The surface covered by this nanobody lay mainly near the start of a CUB domain of human cubilin, across β-strands and their adjoining loops. Surfaces of this kind can be recognized in two ways: by hydrogen bonds to exposed backbone, and by packing against the side chains that project from it.

Target sequence: CGGYLHADRGIITSPKYPETYPSNLNCSWHVLVQSGLTIAVHFEQPFQIPNGDSSCNQGDYLVLRNGPDICSPPLGPPGGNGHFCGSHASSTLFTSDNQMFVQFISDHSNEGQGFKIKYEAK

Starting nanobody: QVQLVESGGGLVQPGGSLRLSCAASGFTFSDYSMNWVRQPPGKGLEWVSGINSDGSATVYADSVEGRFTIIRDNDKKMVYLQMTSLKTEDTAVYYCAKDRNGYLTDNPEYFDHEGQGTQVTVSS

Predicted complex (target, then binder):
Amino acid sequence: CGGYLHADRGIITSPKYPETYPSNLNCSWHVLVQSGLTIAVHFEQPFQIPNGDSSCNQGDYLVLRNGPDICSPPLGPPGGNGHFCGSHASSTLFTSDNQMFVQFISDHSNEGQGFKIKYEAK
Amino acid sequence: QVQLVESGGGLVQPGGSLRLSCAASGFTFSDYSMNWVRQPPGKGLEWVSGINSDGSATVYADSVEGRFTIIRDNDKKMVYLQMTSLKTEDTAVYYCAKDRNGYLTDNPEYFDHEGQGTQVTVSS
């Protein structure tokens, strides 16, 4: 799962979406759009990543980064860690440049429907 | 040796639907992104859609988004293109293609296609 995406729009989902995603995943997507553009990221429904940790630092969670890798700044609400779990309403985020990193982690339990994001270059 | 065999094309009226199939062999199918490309009459190849190795990411050309859906079945080594709301400008020979460098891209310079393709004709 995961991979490098070099296209100005696309759809990324947890494996088997909207069916229950597998346990023990570590999926990473690197998105590169045209130089000089930014990326708009749209969360679609359903979004369901069950997690007992409200900070989304353990268990199952989605990670978005404003840049090409896990070391890039978090992408999400100001002051947040760029991690997403539980339920999440439809919303839109924007990168500052032309790259985005997405990671999905699942442990051995508490699987749900997962996530679907659509992205497009702006 | 890599083999890709397309099928499911035909003659259809505008607004109609078709489902194209591609049977793959001769490589580790689940390691590669797969794509559909098309060649309209008298024109060069045009990328249509791509799907990454486990189906967790898909991409579509602007001209087909919302109308076409790319699907893969790694157990059967198949890739499909579900086409709906077909238009006369969708008339082309459709080829399934394996990426050369292991990443999902909309640039057809990175694709290999091996089959004869399948003809889709949309006319009233």
């Amino acid at each position: 799962c995961g991979g490098y995406l070099h296209a100005d729009r696309g759809i990324i989902t947890s494996p088997k979406y909207p069916e229950t995603y597998p346990s023990n995943l570590n999926c990473s997507w690197h998105v590169l759009v045209q130089s000089g553009l930014t990326i708009a990221v749209h969360f679609e429904q359903p979004f369901q990543i069950p997690n007992g940790d409200s900070s989304c630092n353990q268990g199952d969670y989605l990670v978005l980064r404003n840049g090409p890798d896990i070391c890039s700044p978090p992408l999400g609400p100001p002051g947040g860690n760029g991690h997403f779990c539980g339920s999440h309403a439809s919303s839109t985020l924007f990168t500052s440049d032309n790259q985005m990193f997405v990671q999905f982690i699942s442990d051995h339990s508490n699987e749900g429907q997962g996530f679907k994001i659509k992205y497009e270059a702006k | 040796q890599v083999q890709l065999v397309e099928s499911g094309g035909g003659l259809v009226q505008p607004g109609g639907s078709l489902r194209l199939s591609c049977a793959a062999s001769g490589f580790t199918f689940s390691d590669y992104s797969m794509n559909w490309v098309r060649q309209p009459p008298g024109k060069g190849l045009e990328w249509v859609s791509g799907i990454n190795s486990d189906g967790s990411a898909t991409v579509y050309a602007d001209s087909v988004e919302g109308r076409f859906t790319i699907i893969r079945d790694n157990d059967k080594k198949m890739v499909y293109l579900q086409m709906t709301s077909l238009k006369t400008e969708d008339t082309a020979v459709y080829y399934c293609a394996k990426d050369r460098n292991g990443y999902l891209t909309d640039n057809p310079e990175y694709f290999d296609h091996e089959g004869q393709g399948t003809q889709v004709t949309v006319s009233s």

All structures and shifts in binding described here were predicted by computation, not observed in experiments. Residues are numbered sequentially along each chain, rather than by an antibody scheme. Each variant was compared with its parent, the best design up to that point.

## Variant 1: D106L

The model suggested that D106L left the prospect of binding as poor as before. Leucine replaced an acidic side chain in CDR3, the nanobody's third binding loop, but neither version could be placed reliably on cubilin. The starting design remained the parent.

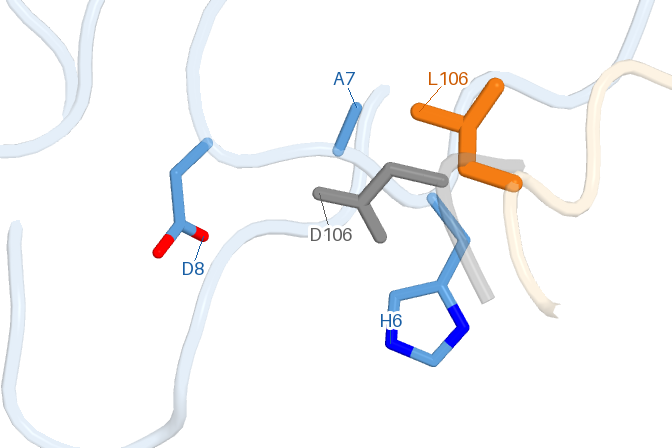
D106L is shown near target His6, Ala7 and Asp8, with the old side chain gray, the new one orange and target residues blue. The close-ups each come from a single predicted structure, whose polar contacts are dashed; the discussion ignores those that don't recur across predictions.

## Variant 2: A57I

When A57I was introduced, predicted binding stayed equally poor. A larger hydrophobic side chain in the second binding loop, CDR2, gave no dependable docking arrangement and was not kept.

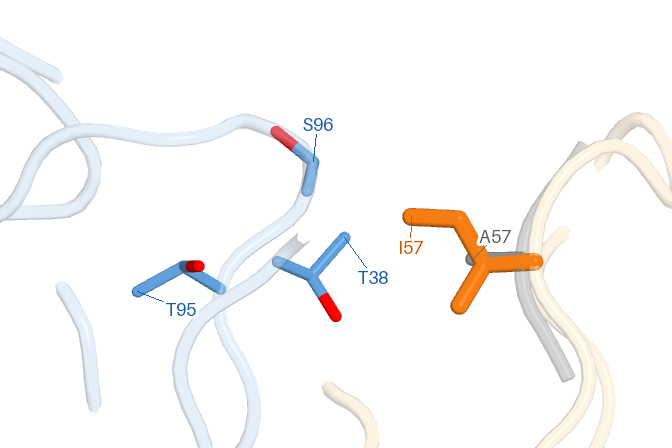
A57I is shown near target Thr38, Thr95 and Ser96, with the old binder superimposed on the new pose.

## Variant 3: D54I

The D54I variant looked, in the model, like neither a better nor a worse binder than the parent. Exchanging a CDR2 carboxylate for a hydrocarbon left the interface undefined, and Asp54 stayed.

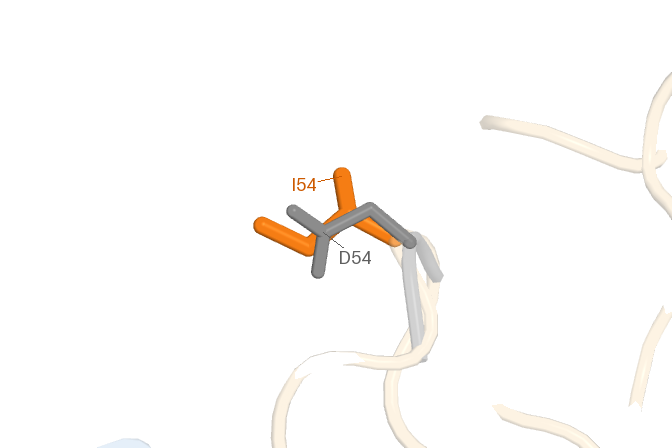
D54I is shown with the old binder overlaid on the new pose and no target residue near enough to draw.

## Variant 4: S56L

The model suggested that S56L left affinity at the same low level. Leucine in place of this small polar CDR2 residue did not settle the nanobody's position either, and was set aside.

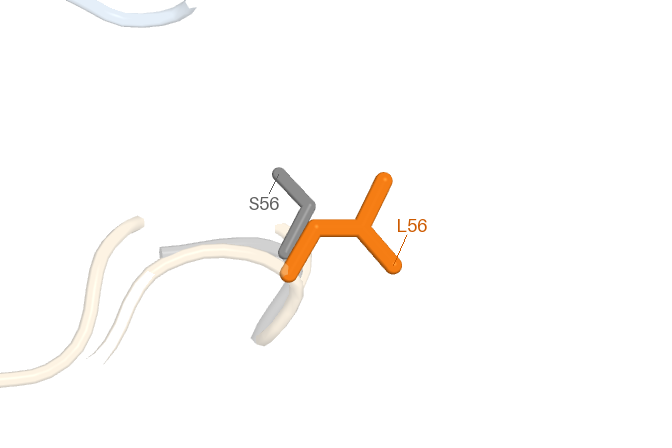
S56L is shown with the old binder superimposed on the new pose and no target residue within drawing range.

## Variant 5: T105S

When T105S was introduced, computed binding remained just as weak. The change removed a methyl group from CDR3 while preserving the hydroxyl. Placement was still uncertain, and the parent stood.

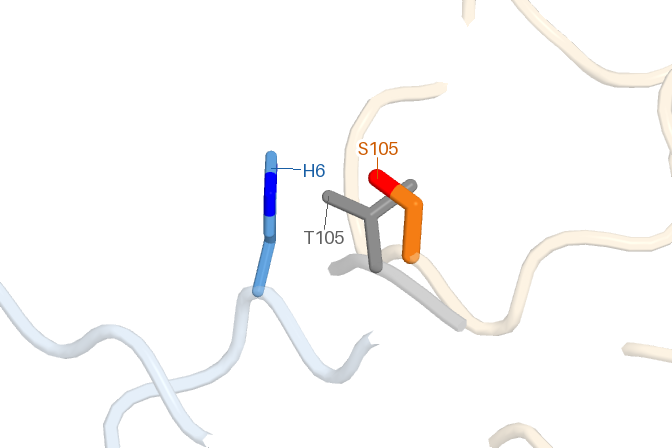
T105S is shown beside target His6.

## Variant 6: Y103V

The Y103V variant was predicted to bind as poorly as the parent. Replacing a large CDR3 aromatic ring with a short, branched side chain produced no trustworthy contacts, and the change was dropped.

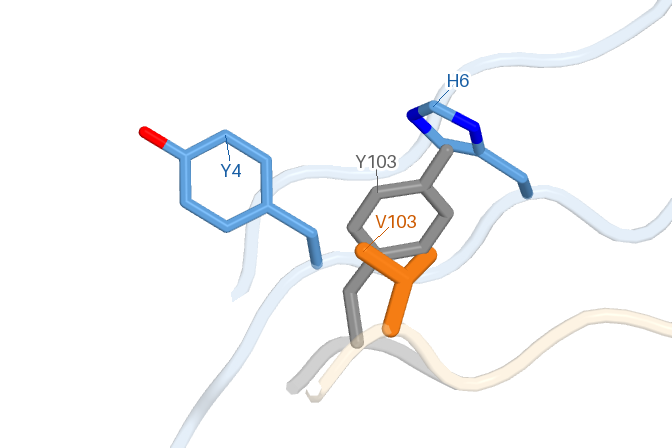
Y103V is shown near target Tyr4 and His6.

## Variant 7: Y103K

The model suggested that Y103K left affinity far higher than before. The nanobody now took up a defined position, with Lys103 resting against target Tyr4 and backbone from both CDR2 and CDR3 hydrogen-bonded to cubilin's backbone.

Since valine had not helped, removing the tyrosine was evidently insufficient. Lysine's long, flexible chain and positive charge may have suited the target's aromatic ring. This variant became the parent.

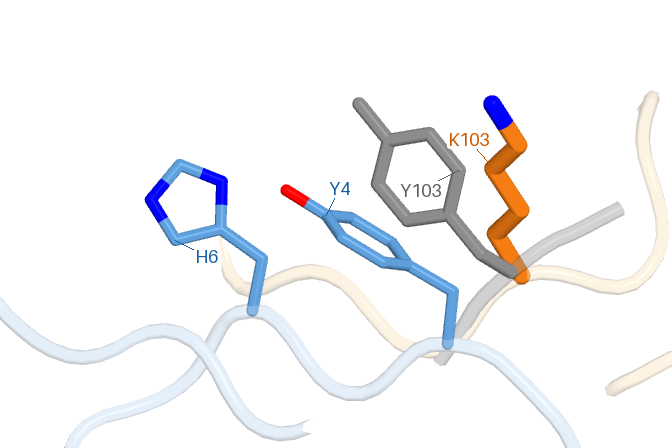
Y103K is shown near target Tyr4 and His6.

## Variant 8: A57I

When A57I was introduced into the new parent, predicted binding declined sharply. Nanobody Ala57 had lain against target Leu5, whereas isoleucine left no reliable complex, probably because the space fitted little more than a methyl group. The same change had been neutral earlier, when there was no defined interface to lose. Alanine was retained.

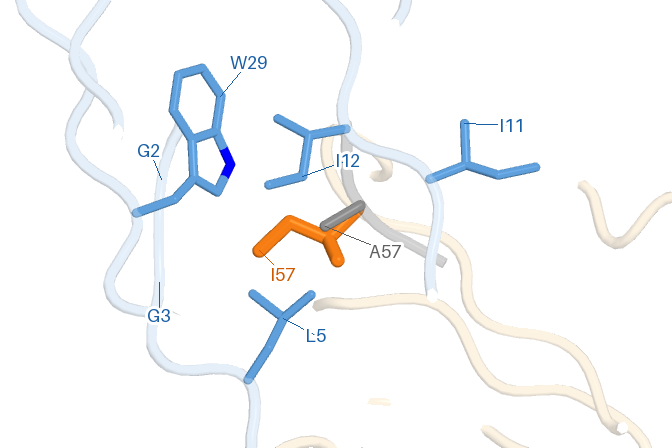
A57I is shown among target residues including Leu5, Ile11, Ile12 and Trp29.

## Variant 9: N52H

The N52H variant looked like a much worse binder than the parent in the prediction. Asn52 in CDR2 had hydrogen-bonded to the backbone of target Gly2, and with histidine the docking became uncertain. Histidine can also form hydrogen bonds, so its ring's bulk or geometry was the likelier problem. The change was rejected.

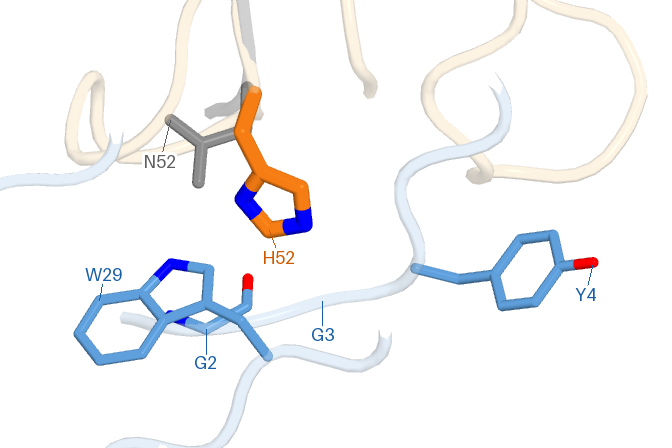
N52H is shown near target Gly2, Gly3, Tyr4 and Trp29.

## Variant 10: V59L

The model suggested that V59L left affinity about where it was. Val59, at the end of CDR2, had touched target Leu5 and Ala7, while leucine touched only Ala7.

Elsewhere, nanobody Asp54 gained a hydrogen bond to the backbone of target Gly2. Nanobody Thr105 packed against target His6 and bonded to its backbone, as nanobody Asp106 lost its own bond there. Target Arg9 lost its backbone pairing with nanobody Tyr60 and its packing with Glu65. These shifts apparently cancelled, and valine stayed.

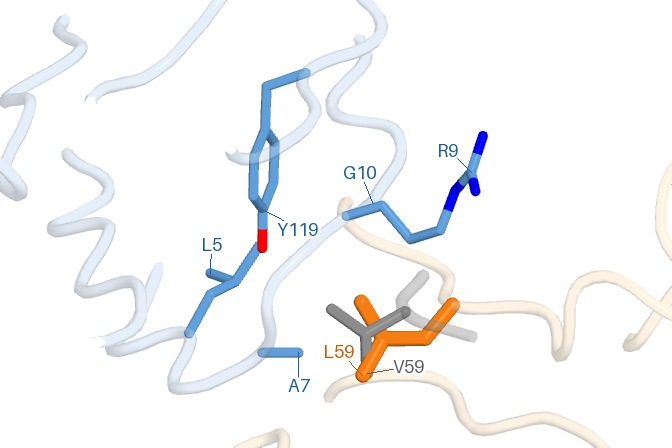
V59L is shown near target Leu5, Ala7, Arg9, Gly10 and Tyr119.

## Variant 11: T105S

When T105S was introduced into this parent, modelled binding held steady. Threonine and serine each only grazed target His6, suggesting that the methyl group contributed little. Nanobody Ser56 lost its packing against target Trp29 without evident cost. The change was not carried forward.

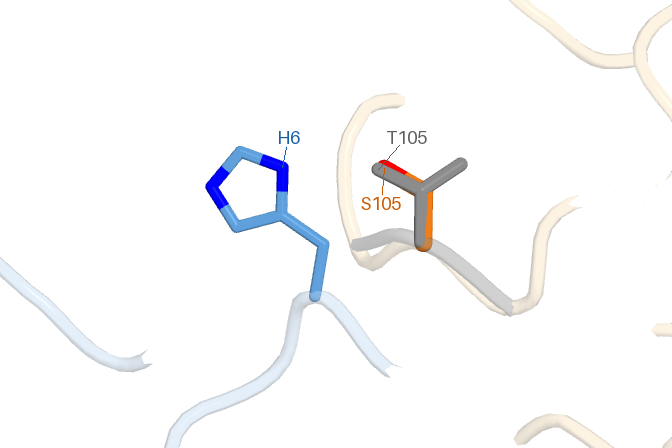
T105S is shown beside target His6.

## Variant 12: L104I

The L104I variant looked, by computation, like a worse binder than the parent. Leu104 in CDR3 had paired its backbone with target Tyr4 and His6 while packing against Leu5. With isoleucine, no dependable arrangement remained. The two side chains are isomers, so branching closer to the backbone may have disturbed the packing or pairing. Leucine was kept.

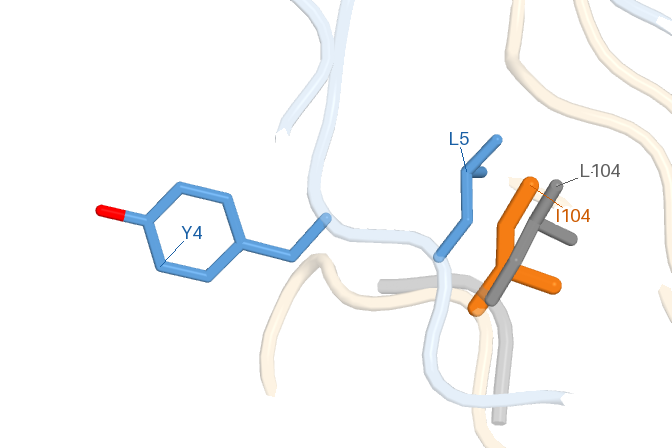
L104I is shown near target Tyr4 and Leu5.

## Variant 13: V59D

The model suggested that V59D left affinity far lower than before. Valine's contacts with target Leu5 and Ala7 gave way to an ill-defined complex. Because leucine had been tolerated, the likely cause was the cost of burying a charge against nonpolar side chains. The parent was unchanged.

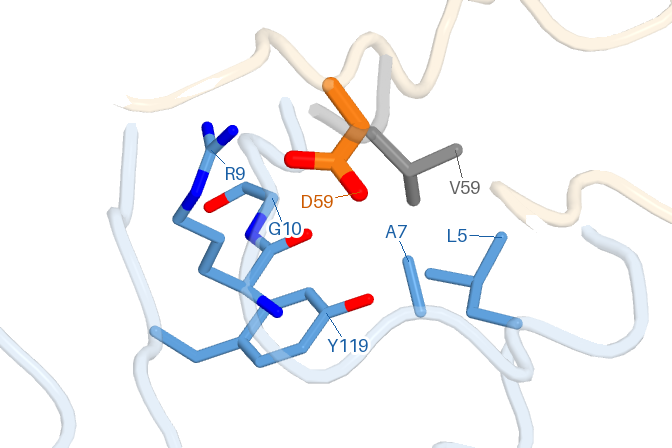
V59D is shown near target Leu5, Ala7, Arg9, Gly10 and Tyr119.

## Variant 14: S56T and F111L

When S56T and F111L were introduced together, predicted binding improved. Thr56 preserved serine's backbone pairing with target Thr13, along with its hydrogen bond and packing to Trp29. It also reached target Pro15, plausibly through its extra methyl group. The hydrogen bond to the backbone of target Gly2 passed from nanobody Asn52 to Asp54.

Position 111 in CDR3 made no lasting target contact as either residue. Although the contacts pointed toward Thr56, neither change was tested alone, so neither could be credited. Both entered the parent.

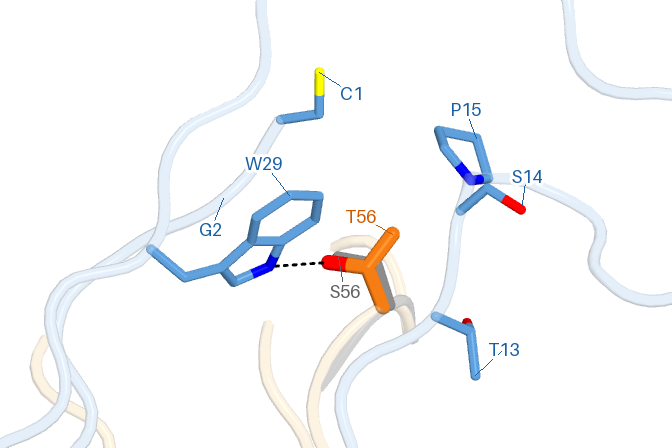
S56T is shown among target residues including Thr13, Pro15 and Trp29.

## Variant 15: P108L

The P108L variant looked like a better binder than the parent in the model. Neither proline nor leucine at this CDR3 position touched cubilin consistently, so the contacts did not explain the gain. Releasing proline's backbone constraint might have helped the loop settle. The change was kept.

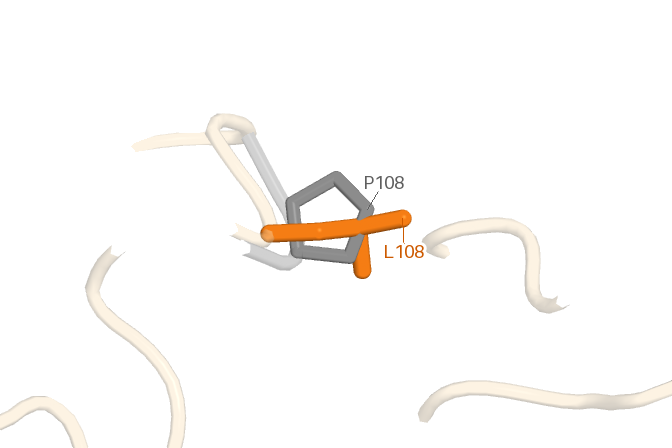
P108L is shown with no target residue close enough to draw.

## The resulting interface

The best design combined S56T, Y103K, P108L and F111L. It was predicted to bind far better than the starting nanobody, with moderate confidence in its interface.

Final nanobody: QVQLVESGGGLVQPGGSLRLSCAASGFTFSDYSMNWVRQPPGKGLEWVSGINSDGTATVYADSVEGRFTIIRDNDKKMVYLQMTSLKTEDTAVYYCAKDRNGKLTDNLEYLDHEGQGTQVTVSS

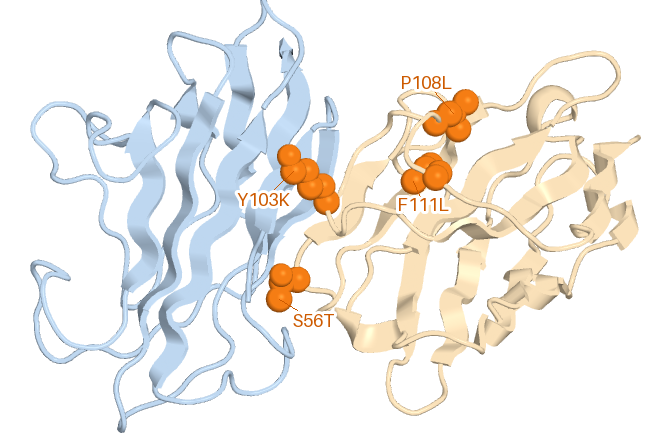
The final complex is shown with the target pale blue, the binder pale orange and side chains differing from the start as orange spheres.

The predictions favored a binder that paired with cubilin's backbone along two segments. Nanobody Thr56, Thr58 and Tyr60 bonded to target Thr13, Ile11 and Arg9, respectively, while nanobody Leu104 and Asp106 engaged the stretch from target Tyr4 to His6. Acidic side chains supplemented this pairing: nanobody Asp54 met target Cys1 and Gly2, nanobody Asp62 and Glu65 formed salt bridges with target Arg9, and Glu65 also bridged to target Lys118.

The clearest predicted preference was lysine at 103, against target Tyr4. Around target Leu5, the model favored closely fitted nonpolar residues: alanine at 57, leucine at 104 and valine at 59, where leucine was also tolerated. A small hydroxyl-bearing residue at 56 suited target Trp29, with threonine favored in combination with Leu111, and leucine was preferred to proline at 108 despite lacking a steady contact. The predictions argued against tyrosine or valine at 103, added bulk at 57, histidine at 52, isoleucine at 104 and a negative charge at 59.